Engineer: The target is a proteinase inhibitor I42 chagasin domain-containing protein from unclassified Theionarchaea, possibly just one domain of it.

Target sequence: MSKINVKTKKEFTISLDASPTTGYTWEARFDETMLQLKEKMFEPHSSAIGGGGIETFTFIPAREGETDIIMHYKRPWEEKVVEEKKFQIFITE

Starting minibinder: GREEEIEDAEEMVRRLFDRVREEADEDELDEFREAGRELREALRAVRRAGGEDAEAVRRFGRAVYEFPQRYERFRERRRRRLRAR

Here is the predicted structure of the unmutated complex.
């Protein structure tokens, strides 16, 4: 489990490897009263014909405290999660 | 390989359109059609350069990424509509 220390109202990012050619991308699960997901973006590797690259999530913490972000690697039209990563977020003023 | 990854993307798109077409209205379908047009343009650019243009390859990757993202937004909108009823 990764730990991230951030301040309220200051953007931070989580970046993960993804290969969306067969529909697999990361889905973020988080407490929307604690965190706002501002943006998701995907930047292919410069040489990656196969669609591999980095998926980046930009969050803005809404209030101080402790919360988690759970990332699920899955196709959005399927329920099965094939990989999971957890991040513990510590938000201070 | 390159051709295999292109085939994977095309199959994913075909399969996704089949699902969306069953549930979506015309406005929702237009969002996926727009992503389809961009994918076709990006693929054309990749093939025109024989896969040697890194910018075209990145454009293709971003165009592929749009499909699962548009599906996620489509499903979320429909779930919100069901809860509101």
């Amino acid at each position: 489990m990764s730990k991230i220390n951030v301040k309220t109202k200051k953007e931070f990012t989580i970046s993960l490897d993804a290969s969306p050619t067969t529909g697999y991308t990361w889905e973020a699960r988080f407490d929307e009263t604690m965190l706002q997901l501002k943006e998701k973006m995907f930047e292919p590797h410069s040489s990656a014909i196969g669609g591999g690259g980095i998926e980046t999530f930009t969050f803005i913490p809404a209030r101080e405290g402790e919360t988690d972000i759970i990332m699920h690697y899955k196709r959005p039209w399927e329920e099965k999660v094939v990989e999971e990563k957890k991040f513990q977020i510590f938000i201070t003023e | 390989g390159r051709e295999e990854e292109i085939e994977d993307a095309e199959e994913m798109v075909r399969r996704l359109f089949d699902r969306v077409r069953e549930e979506a209205d015309e406005d929702e379908l237009d969002e996926f059609r727009e992503a389809g047009r961009e994918l076709r343009e990006a693929l054309r650019a990749v093939r025109r350069a024989g896969g040697e243009d890194a910018e075209a390859v990145r454009r293709f990757g971003r165009a592929v990424y749009e499909f699962p993202q548009r599906y996620e937004r489509f499903r979320e909108r429909r779930r919100r509509r069901l809860r509101a009823r």

Every structure and binding effect here is computed, not measured. If we make Y65→R in the binder, do we lose affinity?

Analyst: Yes, predicted affinity falls. In the parent, our best design so far, Y65 on helix 3 lies against the target's P20, T25, M41, F42 and E55, and hydrogen-bonds to E55. Arginine retains only F42. The binder shifts, forming salt bridges to the target's R75 and E78 but losing its contacts with E43 and P44. A flexible, charged chain seems a poor substitute for a broad ring.

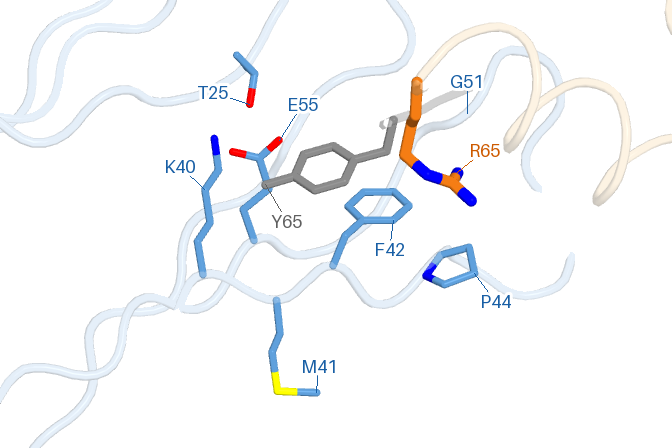
Y65→R near the target's M41, F42 and E55, with the old side chain gray, the new one orange and target residues blue. These views use one predicted model apiece and draw its polar contacts as dashes; the text follows the consensus of the predictions, so the two can differ.

Engineer: What verdict would you give Y65→K for binding the target?

Analyst: Very unfavourable; predicted binding drops sharply. No reliable bound arrangement emerges, so there are no new contacts to inspect. Lysine might in principle pair with the target's E55, but it plausibly cannot replace the tyrosine's packing.

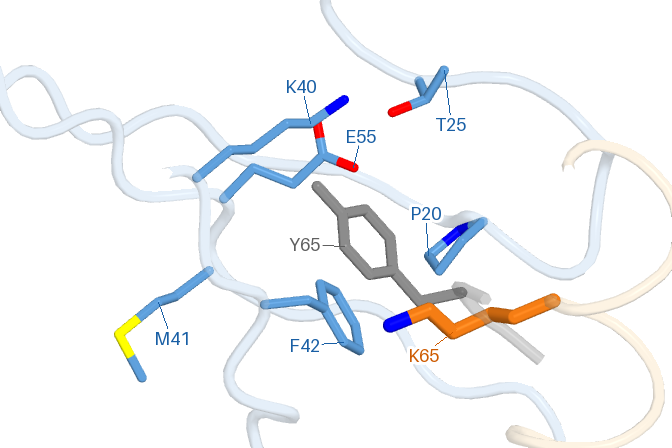
Y65→K with the target's P20, T25, F42 and E55.

Engineer: Real talk, is E11→A bad news for binding?

Analyst: No, the prediction is neutral. Position 11 on the binder's helix 1 has no persistent contact with the target as either glutamate or alanine, so there is apparently little to lose. The parent stays.

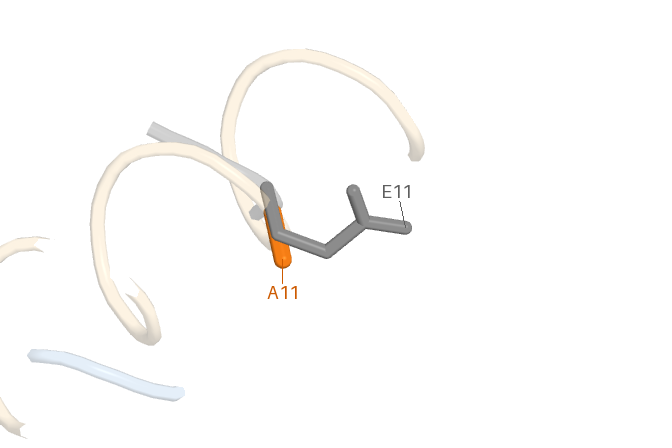
E11→A, with no target residue near enough to draw.

Engineer: What does Y71→F do to the binder's affinity for the target?

Analyst: Nothing meaningful; predicted affinity holds steady. Both rings rest against the target's P76 and W77 from helix 3, which suggests the hydroxyl is dispensable. A salt bridge appears between the binder's R75 and the target's E27, without a clear benefit, and we keep tyrosine.

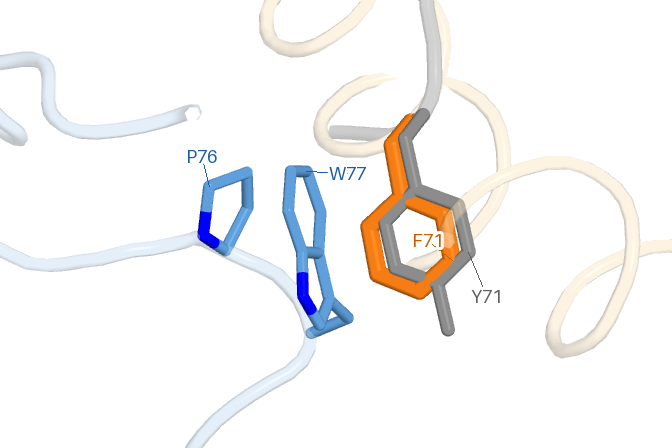
Y71→F beside the target's P76 and W77.

Engineer: Would you expect F60→M to destabilise the complex?

Analyst: Yes, the complex is predicted to be less stable. F60 on helix 3 only grazes the target's I49, and methionine makes no lasting contact. The binder's E5 and V57 also let go of I49, although V64 reaches the target's P20. The ring may help hold the surface that receives I49, so it could matter more than its own light touch implies.

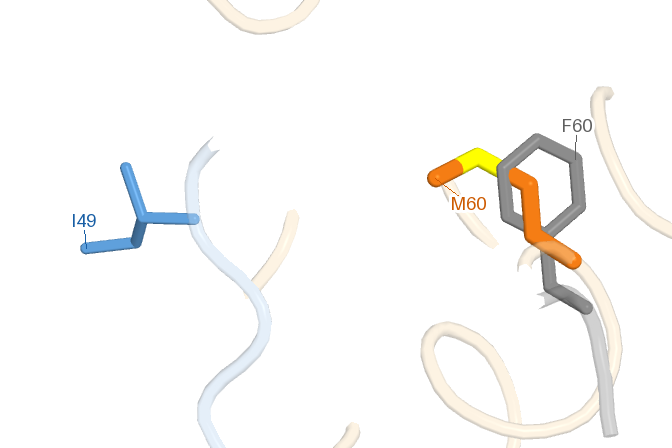
F60→M near the target's I49.

Engineer: If we make Y71→D, do we lose affinity?

Analyst: Yes, computed affinity declines. Aspartate gives up the packing on the target's P76 and W77, probably because it is too short and polar for those rings. Other contacts rearrange too: the binder picks up G23 and S47 on the target, while its R2, D8 and V64 lose their partners.

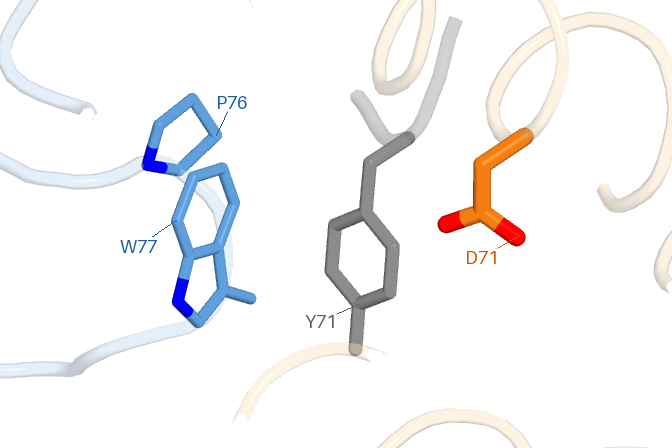
Y71→D with the target's P76 and W77.

Engineer: What verdict would you give E5→Q?

Analyst: Neutral; predicted binding is flat. E5 on helix 1 sits against the target's loop residues I49 and G50. Glutamine keeps G50 and trades I49 for a hydrogen bond to the target's T21. The exchange looks even, and the negative charge seems unnecessary.

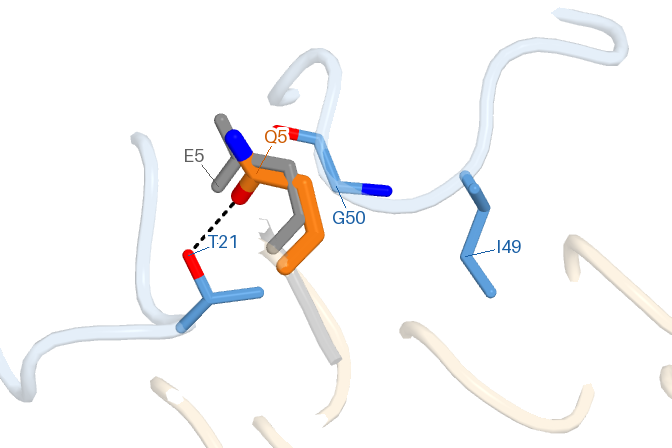
E5→Q among the target's T21, I49 and G50.

Engineer: Is V64→K bad news for binding?

Analyst: Yes, modelled binding suffers badly. V64 on helix 3 nestles against the target's T21. Lysine hydrogen-bonds to that threonine instead, but the binder's M12 comes off the target's T22, and its P68 comes off T25. My inference is that a long, charged side chain fits this snug site poorly, at a cost the hydrogen bond cannot repay.

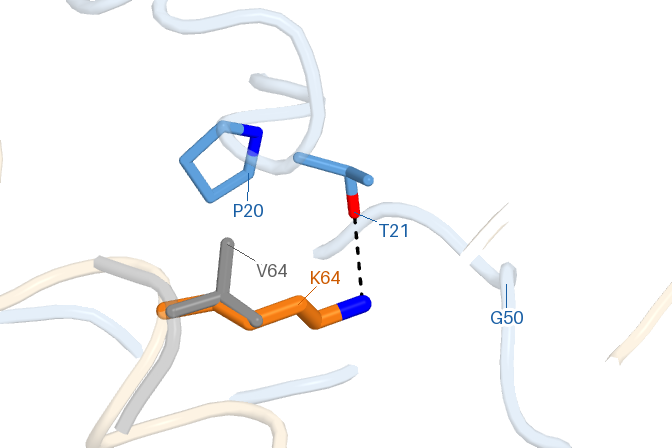
V64→K near the target's P20, T21 and G50.

Engineer: What does Y71→N do to affinity?

Analyst: It lowers it, in the prediction. Asparagine loses the target's P76 and W77, and the binder settles differently, with R2, E5 and D8 leaving their partners while M12 and A54 find new ones. Since neutral asparagine falls short as aspartate does, and phenylalanine holds level, the missing ring is a likelier cause than charge alone.

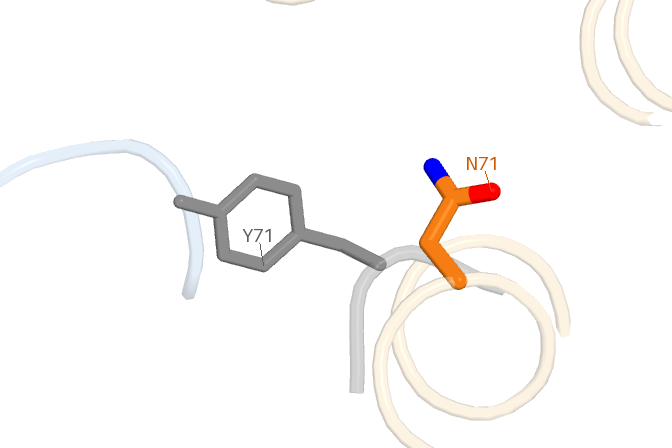
Y71→N with the old binder laid onto the new pose and no target residue close enough to show.

Engineer: Would you expect Y65→A to destabilise the complex?

Analyst: Yes, it is likely destabilised, going by the model. Alanine still touches the target's P20 and F42 but loses T25, M41 and E55, hydrogen bond included. The binder's Q69 also stops hydrogen-bonding to the target's K40 and merely rests against it. Alanine adds no charge, so losing the tyrosine's bulk and polar tip appears costly in itself.

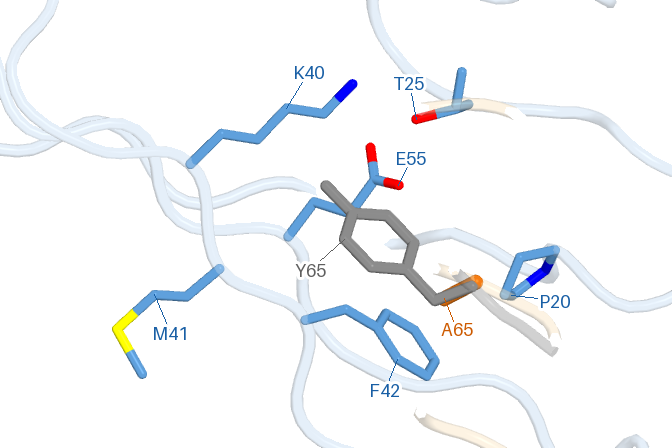
Y65→A facing the target's P20, T25, M41, F42 and E55.

Engineer: If we make E5→L, do we lose affinity?

Analyst: No, predicted affinity is kept. Leucine stays on the target's G50 but not I49, and the binder's M12 adds a contact with G23. Acidic, neutral polar and hydrophobic side chains all fare alike at position 5, so it seems undemanding.

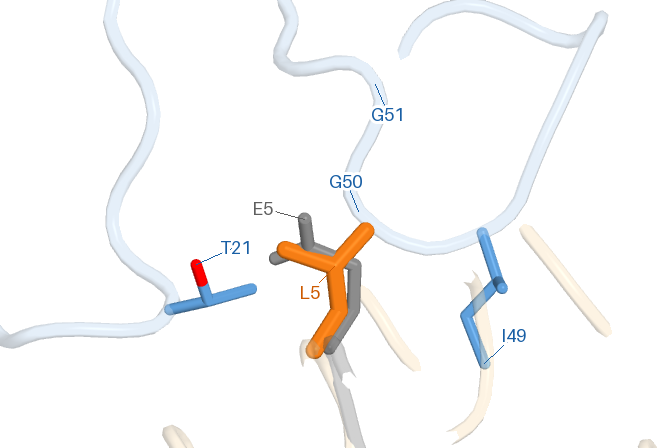
E5→L beside the target's T21, I49 and G50.

Engineer: What verdict would you give R2→L?

Analyst: Neutral; computed binding is level. R2, at the start of helix 1, leans on the target's I49, which leucine only brushes. The binder's E5 loses I49 as well, while D8 gains the target's T21. Offering I49 a hydrophobic neighbour apparently achieves little when it hardly reaches.

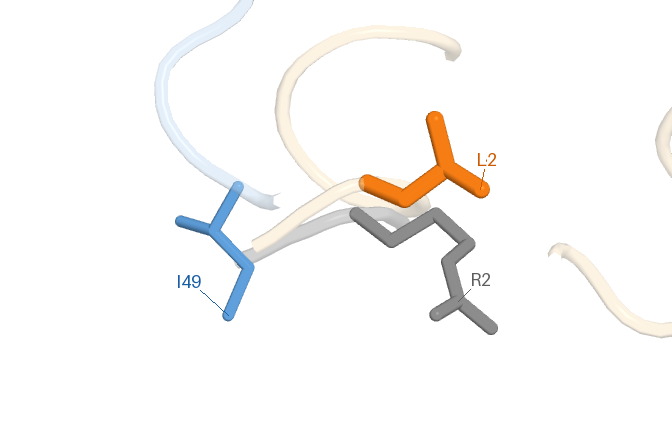
R2→L near the target's I49.

Engineer: Is D8→E bad news for binding?

Analyst: No, it is predicted to be neutral. Either acid contacts the target's T22 from helix 1. The extra methylene preserves the charge and finds no new partner.

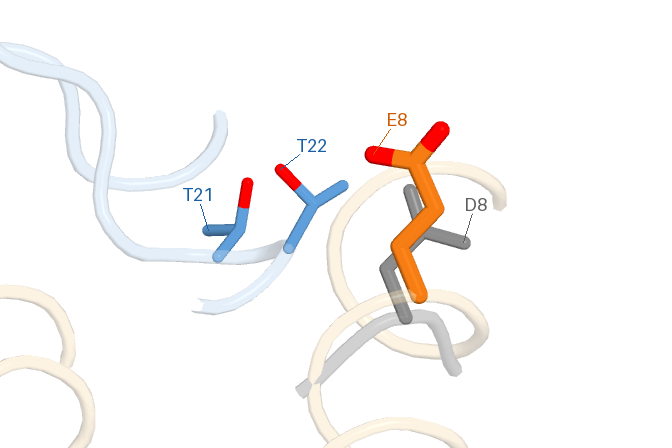
D8→E beside the target's T21 and T22.

Engineer: What does R15→K do to affinity?

Analyst: Nothing meaningful is predicted. Neither side chain engages the target consistently from this spot on helix 1, and the positive charge is unchanged. The binder's D8 gains a contact with the target's T21, to no evident effect. The parent is still the starting design.

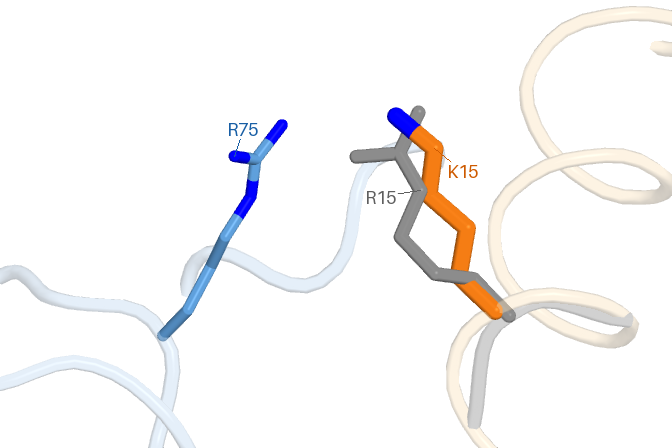
R15→K near the target's R75.

Engineer: Would you expect E72→I to destabilise the complex?

Analyst: No, the model has it greatly stabilised, and this variant becomes the parent. E72 on helix 3 forms a salt bridge with the target's K40 and touches P76, but it also sits close to the target's negatively charged E27. Isoleucine gives up the bridge, keeps P76 and packs against E27. Relief of that repulsion, together with nonpolar packing, probably outweighs the lost bridge.

The binder's V64 also gains the target's P20, and its R75 pairs with E27. That same pairing brings no clear gain with Y71→F, so it is unlikely to be the whole explanation.

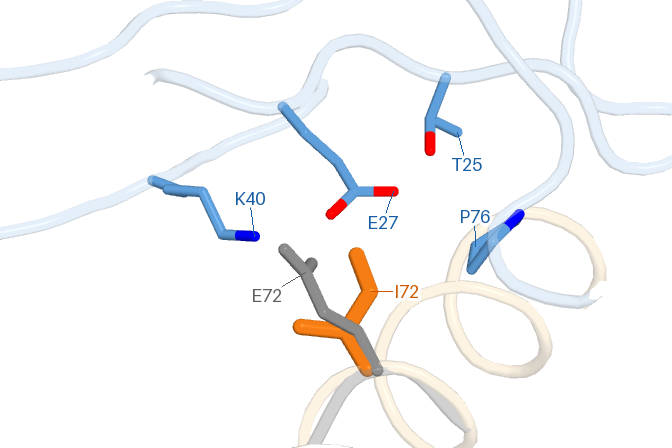
E72→I among the target's T25, E27, K40 and P76.

Engineer: If we make Y65→W on that parent, do we lose affinity?

Analyst: No, predicted affinity rises, and we carry the mutation forward. In this parent, tyrosine contacts the target's P20, T25, F42 and E55. Tryptophan keeps P20, F42 and E55, including a hydrogen bond to E55, and exchanges T25 for K40 and M41. The binder's Q69 now hydrogen-bonds to T25 and its M12 reaches G23, although V64 leaves P20 and a backbone hydrogen bond from the binder's A9 to the target's T21 disappears. The larger ring seems to cover this patch better while still supplying a hydrogen-bond donor, a combination that arginine, lysine and alanine all lack.

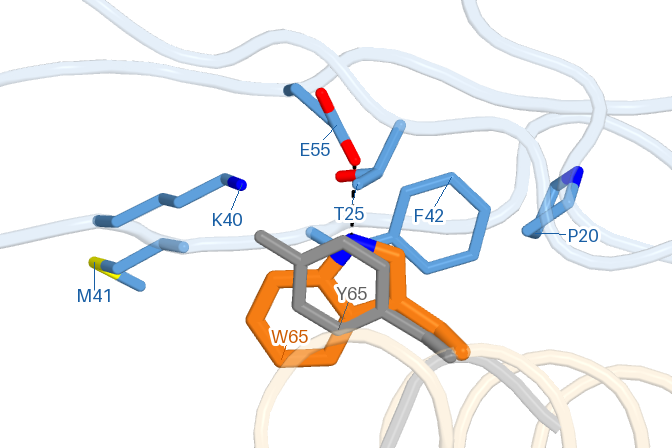
Y65→W against the target's P20, K40, M41, F42 and E55.

Engineer: Which design comes out best overall?

Analyst: The one carrying E72→I/Y65→W. It is predicted to bind far better than the starting design, and its modelled interface is confident.

Final sequence: GREEEIEDAEEMVRRLFDRVREEADEDELDEFREAGRELREALRAVRRAGGEDAEAVRRFGRAVWEFPQRYIRFRERRRRRLRAR

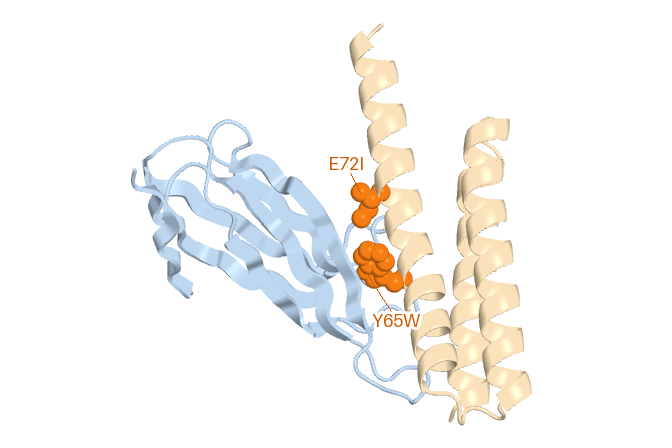
The whole final complex, with the target pale blue, the binder pale orange and the side chains at binder positions 65 and 72 as orange spheres.

Engineer: So what does this target want from a binder?

Analyst: The predictions favor close packing along helix 3. Binder position 65 does best with a large aromatic that covers the target's P20, M41 and F42 and donates a hydrogen bond to E55. Position 72 favors nonpolar isoleucine over an acid beside the target's E27. Position 71 wants a ring against P76 and W77, with tyrosine or phenylalanine serving equally. Compact valine suits position 64 against T21, and phenylalanine at 60 seems to support the contacts around I49.

On helix 1, positions 2, 5, 8, 11 and 15 tolerate the mutations tried but gain nothing. The binder's M12, L16 and R19 meet the target's W77, and its R62 pairs with E43, though no variant tests them directly.

The predictions argue against lysine at 64, positive or tiny side chains at 65, short polar ones at 71 and methionine at 60. They also suggest that a salt bridge may not be worth keeping when it places the binder's charge beside a like charge on the target.